The starting design is an antibody Fv modelled against an acyl carrier protein from Rhizosoleniaceae.

Starting design: VH: QVQLVQSGAEVKKPGASVKLSCKASGFRFIMSAISWVRQAPGQGLEWMGEIILLFDTTNYAQKFQGRVTITADTSTSTAYMELSSLRSEDTAVYYCARHVNYSVRTSGGLITGGHTSWGQGTLVTVSS VL: DIQMTQSPSSLSASVGDKVTITCHASQGRSTRSAWYQQKPGKAPKPLIYAGSILESGVPSRFSGGGSGADYTLTISSLQPEDFATYYCQQASKTLSTFGQGTKVEIK

Target: MSLILQEVQEILSYQFSLKKTEIQPETKFELELGADSRDLLELMAAFEITFDIEIEYEDVVHIITVQDAIDYIEKKKIARDDLYKNLG

The two are predicted to dock like this:
Amino acid sequence: MSLILQEVQEILSYQFSLKKTEIQPETKFELELGADSRDLLELMAAFEITFDIEIEYEDVVHIITVQDAIDYIEKKKIARDDLYKNLG
Amino acid sequence: QVQLVQSGAEVKKPGASVKLSCKASGFRFIMSAISWVRQAPGQGLEWMGEIILLFDTTNYAQKFQGRVTITADTSTSTAYMELSSLRSEDTAVYYCARHVNYSVRTSGGLITGGHTSWGQGTLVTVSS
Amino acid sequence: DIQMTQSPSSLSASVGDKVTITCHASQGRSTRSAWYQQKPGKAPKPLIYAGSILESGVPSRFSGGGSGADYTLTISSLQPEDFATYYCQQASKTLSTFGQGTKVEIK
């Protein structure tokens, strides 16, 4: 189980009062966890802080499942790490 | 530092509309919920509605549904509230407020953060 | 909409007193509750967010608590600058509501 998945499960388990086992890569934030826009904003803020990334407005329409979030977080971490490498 | 600077006082006649602005600085505007709250003279705080910018979501209190419109312009980092069909009971100070609050458990512990900031308020007087 | 009952509506207290203000919300989660202080002619000042977390710069004599639908604000030892009106706020799903306010006056 990836470190990103483990952290996302920890965050969601706390925010939604769920067991980690209830949170799978295919789990949908809105349809299965009942997240409203306030929940989603808080969640995106949590991901930014936890993973040291900036989430873009244009991208959030594609973040529907836990796996979508994991893939996005990984993409942003790689892009951030590549930027640091080029600066240095 | 976080700042919300509101437009100046307005005097309106019954039946008119008013559009107030709230210019934000000191944070990522898109990562915001901007709410509008009013306070009539001698009265308590009354939540009118909000915009959640990242998701283009607006929510309105039932009392104001149909009369209030909340919008934002990300290019100028400005939120707006328009209230139509004004009546004398709409005389109040109107505040904008920004809040993103989080309490997040990670494998490394509990992370808390966020802040709530209020604009200075805009007096709207509705008189005949 | 969320139905809120804040009590008391006012109270008189002396410097050094312990003050407790309560709020009952018909719905919402503890992570969505907040408390504010307001003095005449000023915008509300945030005190507590997420039920129990102090905003930056708020003295430790302020504390938030509660469980389920019932929330409290406690001032452990009232100071002269604490005479003000206090509001609770609760958010649930697409709605938010303030309590009616509690005016804390000098005795």

All structures and outcomes here are computed rather than measured, and real binding may differ. The prefixes H: and L: mark the binder's heavy and light chains, and unprefixed residues belong to the target. Numbering is sequential along each chain.

H:Met31, H:Ile52, H:Leu54 and H:Phe55 gather around Leu41 on a target helix. Nearby, H:Glu50 forms a salt bridge with Arg38, L:Arg29 with Asp39, and L:Arg32 with Asp36 and Asp39. H:Arg28 pairs with Glu48 and Glu54, while CDR-H3 reaches across Ala45 and Ile49 to the helix bearing Glu7, Ile11 and Tyr14. This design is the first parent sequence.

## Design 1

H:E50Y + H:L53T greatly reduces predicted binding, and no reliable binding mode emerges. H:Leu53 only grazes Tyr57 in the parent sequence, whereas H:Glu50 pairs with Arg38. Replacing that acid with a bulky neutral ring is the likelier cause, though the changes are not tested separately.

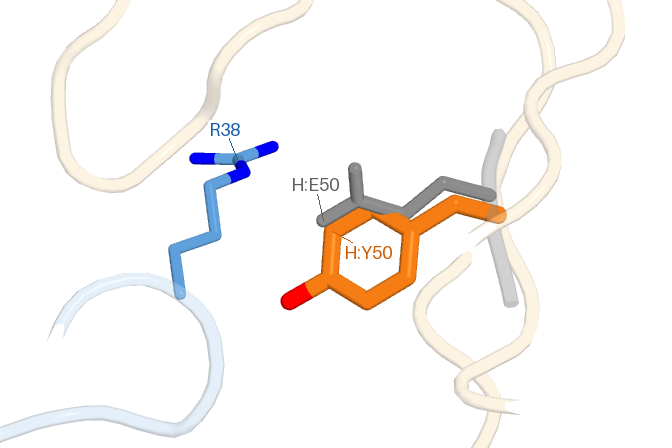
H:E50Y laid onto the parent pose near Arg38, with the old side chain gray, the new one orange and the target blue. Throughout, dashed lines are the polar contacts of just the one model drawn; the text goes by what most predictions agree on, which may be fewer bonds.

## Design 2

H:Y102M + L:S92Q is computed to be unfavorable. H:Met102 rests on Ala45 and Ile49 as the tyrosine does, and L:Gln92 loses only the serine's marginal contact with Arg38. A flexible chain may cover the helix less well than a ring, but the contacts offer no clear explanation.

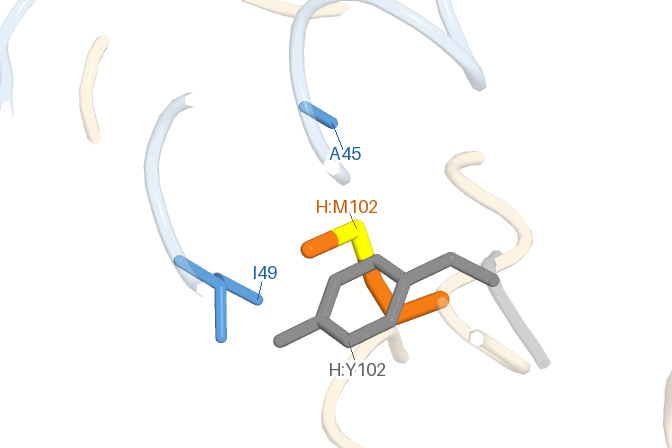
H:Y102M beside Ala45 and Ile49.

## Design 3

With L:K93S + L:L95S, predicted binding is improved. L:Ser93 keeps the lysine's backbone hydrogen bond to Arg38 and trades the one to Asp36 for packing. L:Ser95 loses the leucine's backbone bond to Arg38, but L:Ser92 gains one. Farther off, H:Ile111 leaves Ile49. Smaller side chains may let CDR-L3 settle more comfortably around Asp36 and Arg38. Both changes enter the parent sequence.

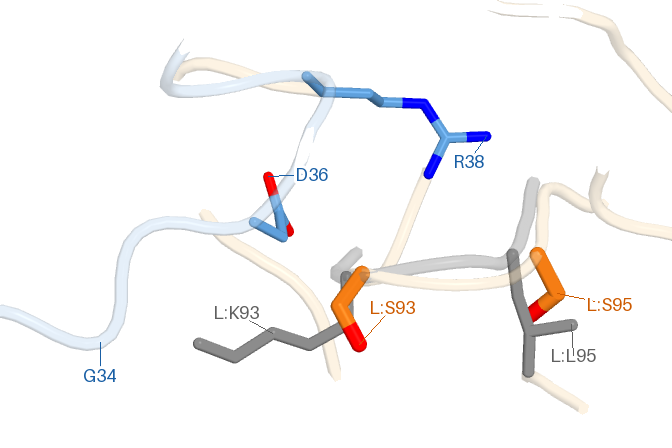
L:K93S + L:L95S with Gly34, Asp36 and Arg38.

## Design 4

H:I52V + H:R105D + L:S92Y is predicted to be strongly deleterious. H:Ile52 spans Ser37, Arg38 and Leu41, but the shorter valine reaches only Leu41. H:Asp105 loses the arginine's contact with Tyr14, and L:Tyr92 gives up the backbone bond to Arg38. The binder shifts, and H:Leu110 also leaves Tyr14. Any of the three changes could contribute.

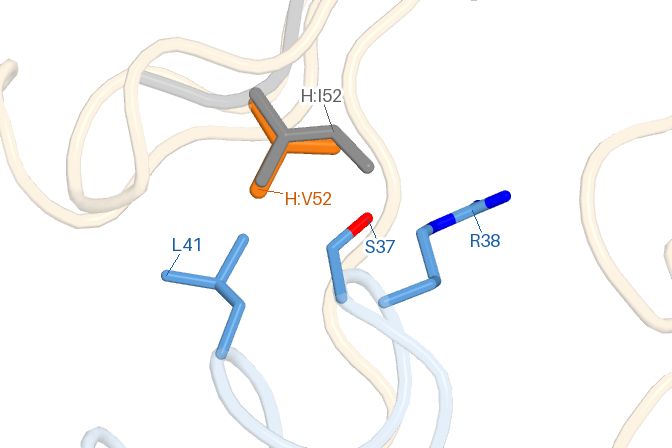
H:I52V beside Ser37, Arg38 and Leu41.

## Design 5

H:L53S + H:S103G + H:L110H reduces predicted binding. H:Ser103 and H:Leu110 both lie against Tyr14 in the parent sequence; the glycine merely brushes it, and the histidine finds no stable partner. H:Ser53 loses a faint contact with Tyr57. Although H:Ile111 moves onto Tyr14, poorer coverage of that ring and a more flexible loop plausibly outweigh the gain.

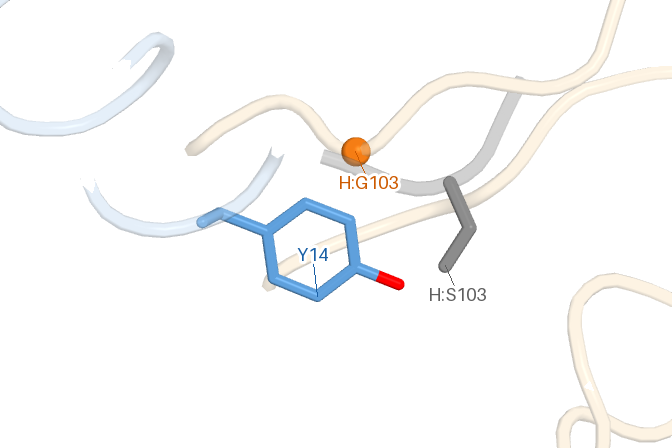
H:S103G next to Tyr14.

## Design 6

The pair H:I52G + L:R32H is predicted to be very harmful, leaving the binder's placement uncertain. Glycine removes the side chain covering Ser37, Arg38 and Leu41. Histidine, shorter than arginine and mostly neutral, is unlikely to sustain the salt bridges to Asp36 and Asp39. Either loss might suffice.

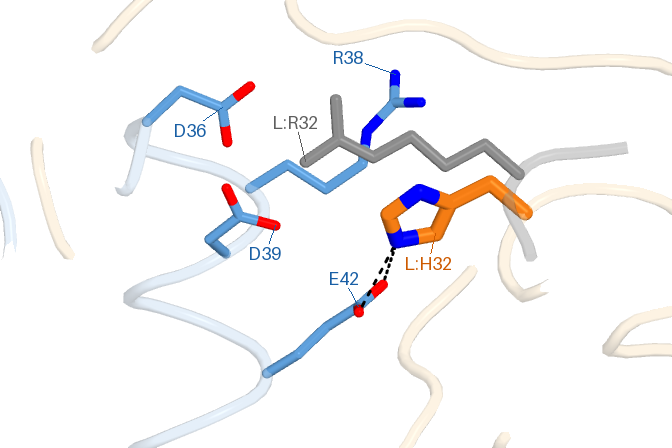
L:R32H with Asp36, Arg38, Asp39 and Glu42.

## Design 7

H:L54A + L:A91Y is computed to be highly unfavorable. H:Leu54 touches Leu41, Met44, Tyr57 and Val60, while alanine retains only Tyr57, probably leaving a hydrophobic gap. H:Met31 also slips off Ala45 and Glu48. L:Tyr91 makes fuller contact with Arg38 than the alanine it replaces, but the backbone bond from L:Ser92 to that arginine disappears.

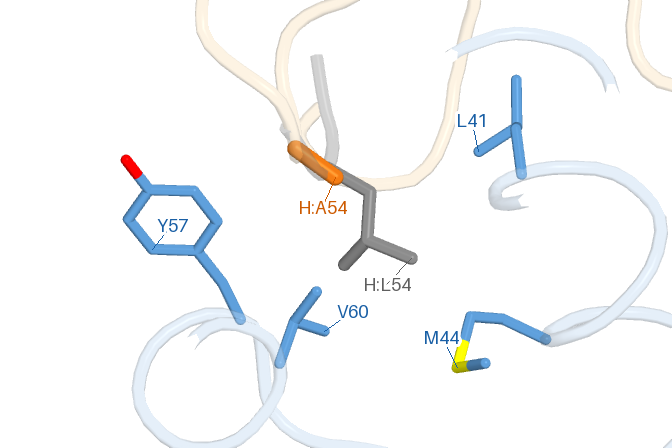
H:L54A with Leu41, Met44, Tyr57 and Val60.

## Design 8

With H:I52Q + L:S96A, predicted binding is sharply reduced, and the complex cannot be modelled with confidence. L:Ser96 hardly reaches Arg38 in the parent sequence, so suspicion falls on H:Gln52, which would put a polar amide against Leu41. Every replacement of H:Ile52 so far accompanies a large loss, always alongside other changes.

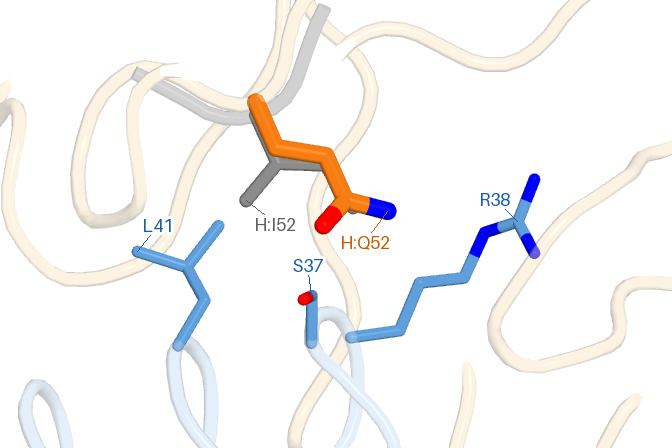
H:I52Q laid onto the parent pose near Ser37, Arg38 and Leu41.

## Design 9

H:L54F + H:Y102R + L:S93N is predicted to be severely deleterious. H:Phe54 lies on Glu56, Tyr57 and Val60, abandoning Leu41 and Met44, which suggests the ring does not fit the leucine's place. H:Arg102 loses most of the tyrosine's packing against Ala45 and Ile49. L:Asn93 hydrogen-bonds to Asp36 but drops the backbone bond to Arg38. A new salt bridge from H:Arg105 to Glu7 apparently cannot compensate.

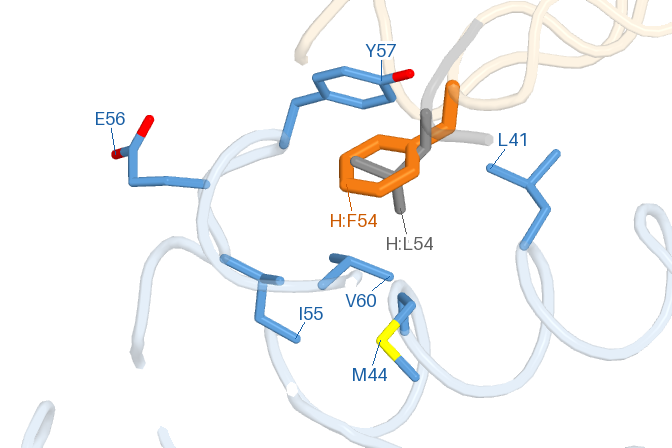
H:L54F with Leu41, Met44, Glu56, Tyr57 and Val60.

## Design 10

H:V100L + H:L110Y + H:I111T is predicted to be beneficial. Where H:Val100 only skims Ala45, the longer leucine meets both Leu41 and Ala45. H:Tyr110 keeps its predecessor's contact with Tyr14, adds Glu10 and Ile11, and hydrogen-bonds to Glu7. H:Thr111 replaces a disengaged isoleucine and just brushes Tyr14. H:Arg105 now pairs with Glu7, and the backbone of H:Thr112 bonds to Tyr14. CDR-H3 seems to fit both helices more closely, and all three changes are carried forward.

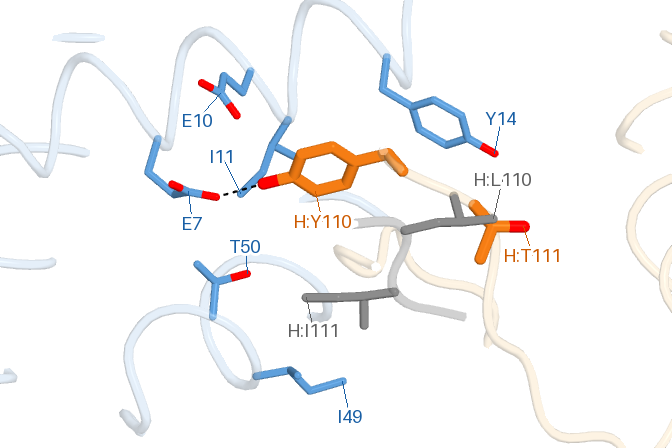
H:L110Y + H:I111T with Glu7, Glu10, Ile11 and Tyr14.

## Design 11

H:R28K + H:E50D + H:L54I greatly reduces predicted binding. H:Lys28 holds Glu48 and the Ile55 backbone but loses Glu54, while H:Asp50 preserves the salt bridge to Arg38. H:Ile54, branched closer to the backbone than leucine, leaves Leu41 and Met44 for Tyr57. H:Met31 and H:Phe55 also lose contacts on that helix. Every change conserves charge, so shape and reach appear to matter.

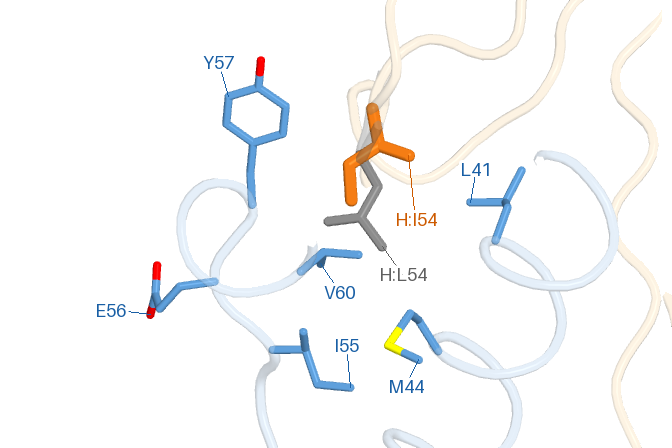
H:L54I with Leu41, Met44, Tyr57 and Val60.

## Design 12

H:A33I + H:T111P + H:G114A leaves predicted binding essentially unchanged. H:Ile33 presses against Leu41, which alanine scarcely reaches, while neither H:Pro111 nor H:Ala114 engages the target. Neighbors rearrange: H:Met31 exchanges Leu41 for Ile55, H:Ile30 loses Tyr57, and H:Leu54 loses Val60. Gains and losses may cancel, and the parent sequence stays.

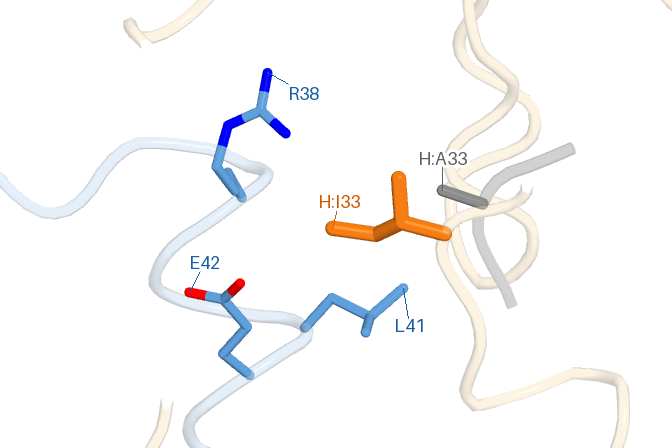
H:A33I beside Arg38, Leu41 and Glu42.

## Design 13

Together, H:N101V + H:R105P + H:Y110F is predicted to be neutral. H:Val101 touches Glu42 as asparagine does. H:Pro105 swaps the Glu7 salt bridge for packing against Ile11 and Thr50. H:Phe110 lacks the hydroxyl to bond with Glu7 but still covers Glu10, Ile11 and Tyr14. H:Thr112 loses its bonds to Tyr14, while H:Val104 gains Ala46 and Ile49. Added packing may offset the lost polar contacts. The changes are not kept.

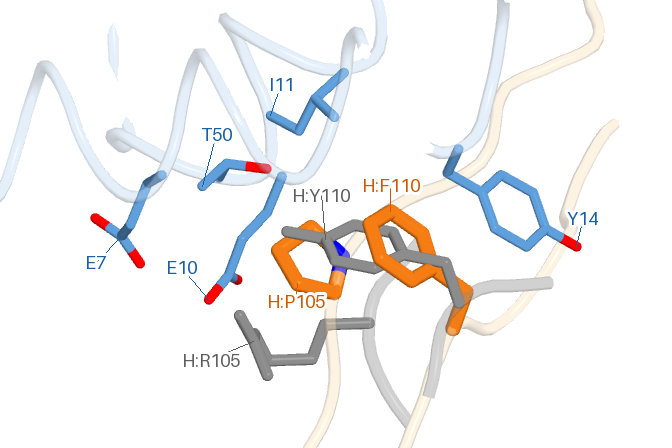
H:Y110F + H:R105P with Glu7, Glu10, Ile11, Tyr14 and Thr50.

## Design 14

H:Y102D + H:Y110L is predicted to be harmful. H:Asp102 remains against Ala45 and Ile49 but loses Ala46, and its charge is probably ill-suited to this nonpolar patch. H:Leu110 retains only a glancing contact with Tyr14 from the tyrosine's broad footprint. The links from H:Arg105 to Glu7 and from the H:Thr112 backbone to Tyr14 also vanish.

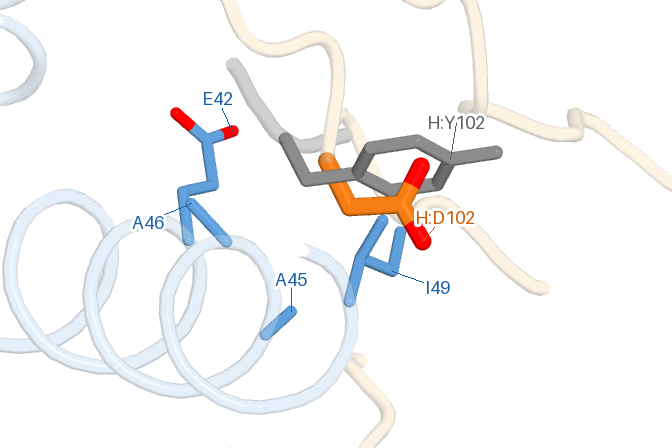
H:Y102D with Glu42, Ala45, Ala46 and Ile49.

## Design 15

H:A33I + H:T58L is computed to be favorable. H:Ile33 reaches both Arg38 and Leu41, whereas H:Leu58, like the threonine, makes no lasting target contact. Hydrogen bonds appear from H:Asp56 to Tyr57 and from L:Ser93 to Asp36. Filling space beside Leu41 is a plausible reason, but H:A33I also occurs in the neutral design 12, so the accompanying changes evidently matter. Both changes join the parent sequence.

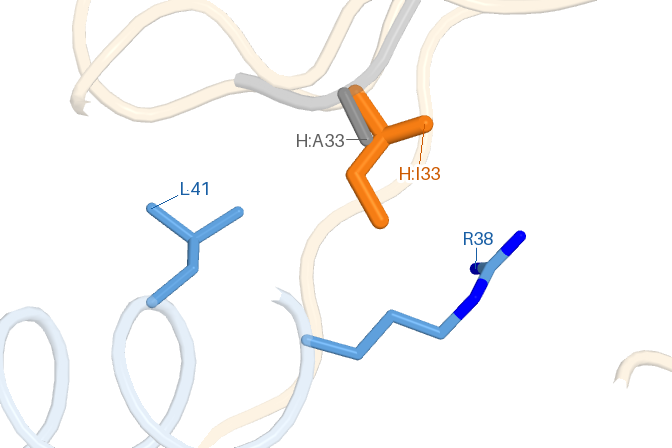
H:A33I next to Arg38 and Leu41.

## Design 16

With H:M31H + H:L53I, predicted binding is much reduced. H:Met31 stretches over Leu41, Met44, Ala45 and Glu48; histidine gains a hydrogen bond to Glu48 but releases Leu41 and Ala45. H:Ile53 stays at the edge of Tyr57, like the leucine. Lost hydrophobic coverage from the methionine is the likelier cause.

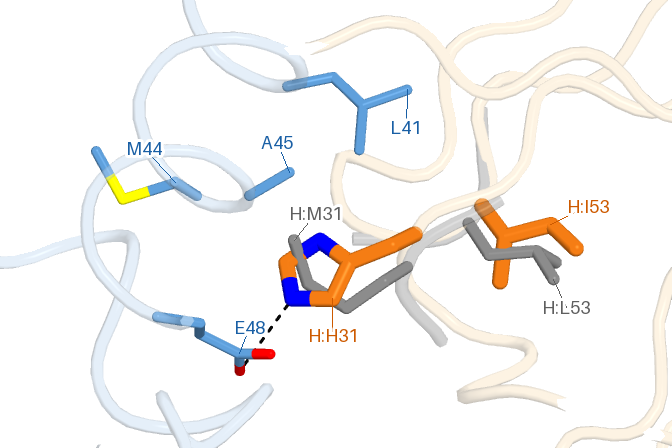
H:M31H + H:L53I with Leu41, Met44, Ala45 and Glu48.

## What the predictions favor

Design 15 is the best overall, with a confidently modelled interface and predicted binding greatly improved over the start. It carries H:A33I + H:T58L + H:V100L + H:L110Y + H:I111T + L:K93S + L:L95S.

Final sequence: VH: QVQLVQSGAEVKKPGASVKLSCKASGFRFIMSIISWVRQAPGQGLEWMGEIILLFDTLNYAQKFQGRVTITADTSTSTAYMELSSLRSEDTAVYYCARHLNYSVRTSGGYTTGGHTSWGQGTLVTVSS VL: DIQMTQSPSSLSASVGDKVTITCHASQGRSTRSAWYQQKPGKAPKPLIYAGSILESGVPSRFSGGGSGADYTLTISSLQPEDFATYYCQQASSTSSTFGQGTKVEIK

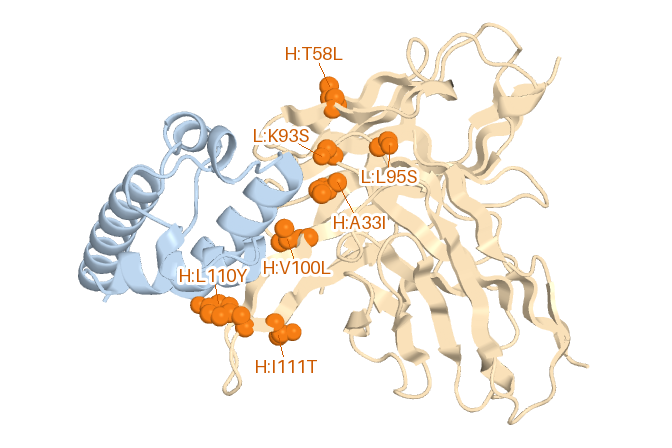
The final complex, with the target pale blue, the binder pale orange and side chains that differ from the start as orange spheres.

Every design combines changes, so preferences at single positions are inferences. The predictions favor closely fitted, nonpolar side chains around Leu41 and Met44: H:Met31, H:Ile52, H:Leu54 and H:Phe55, joined by H:Ile33 and H:Leu100. They favor aromatic rings in CDR-H3, with H:Tyr102 over Ala45 and Ile49, and H:Tyr110 or H:Phe110 across Glu10, Ile11 and Tyr14.

Around this core, they favor complementary charges: H:Glu50 for Arg38, L:Arg29 and L:Arg32 for the Asp36 and Asp39 patch, and H:Arg28 for Glu48 and Glu54. Small serines suit CDR-L3 beside Asp36 and Arg38.

The predictions argue against removing those charges, placing charged residues over Ala45 and Ile49, or making the core smaller or more polar. Even close substitutes for H:Ile52 and H:Leu54 appear only in designs with large predicted losses.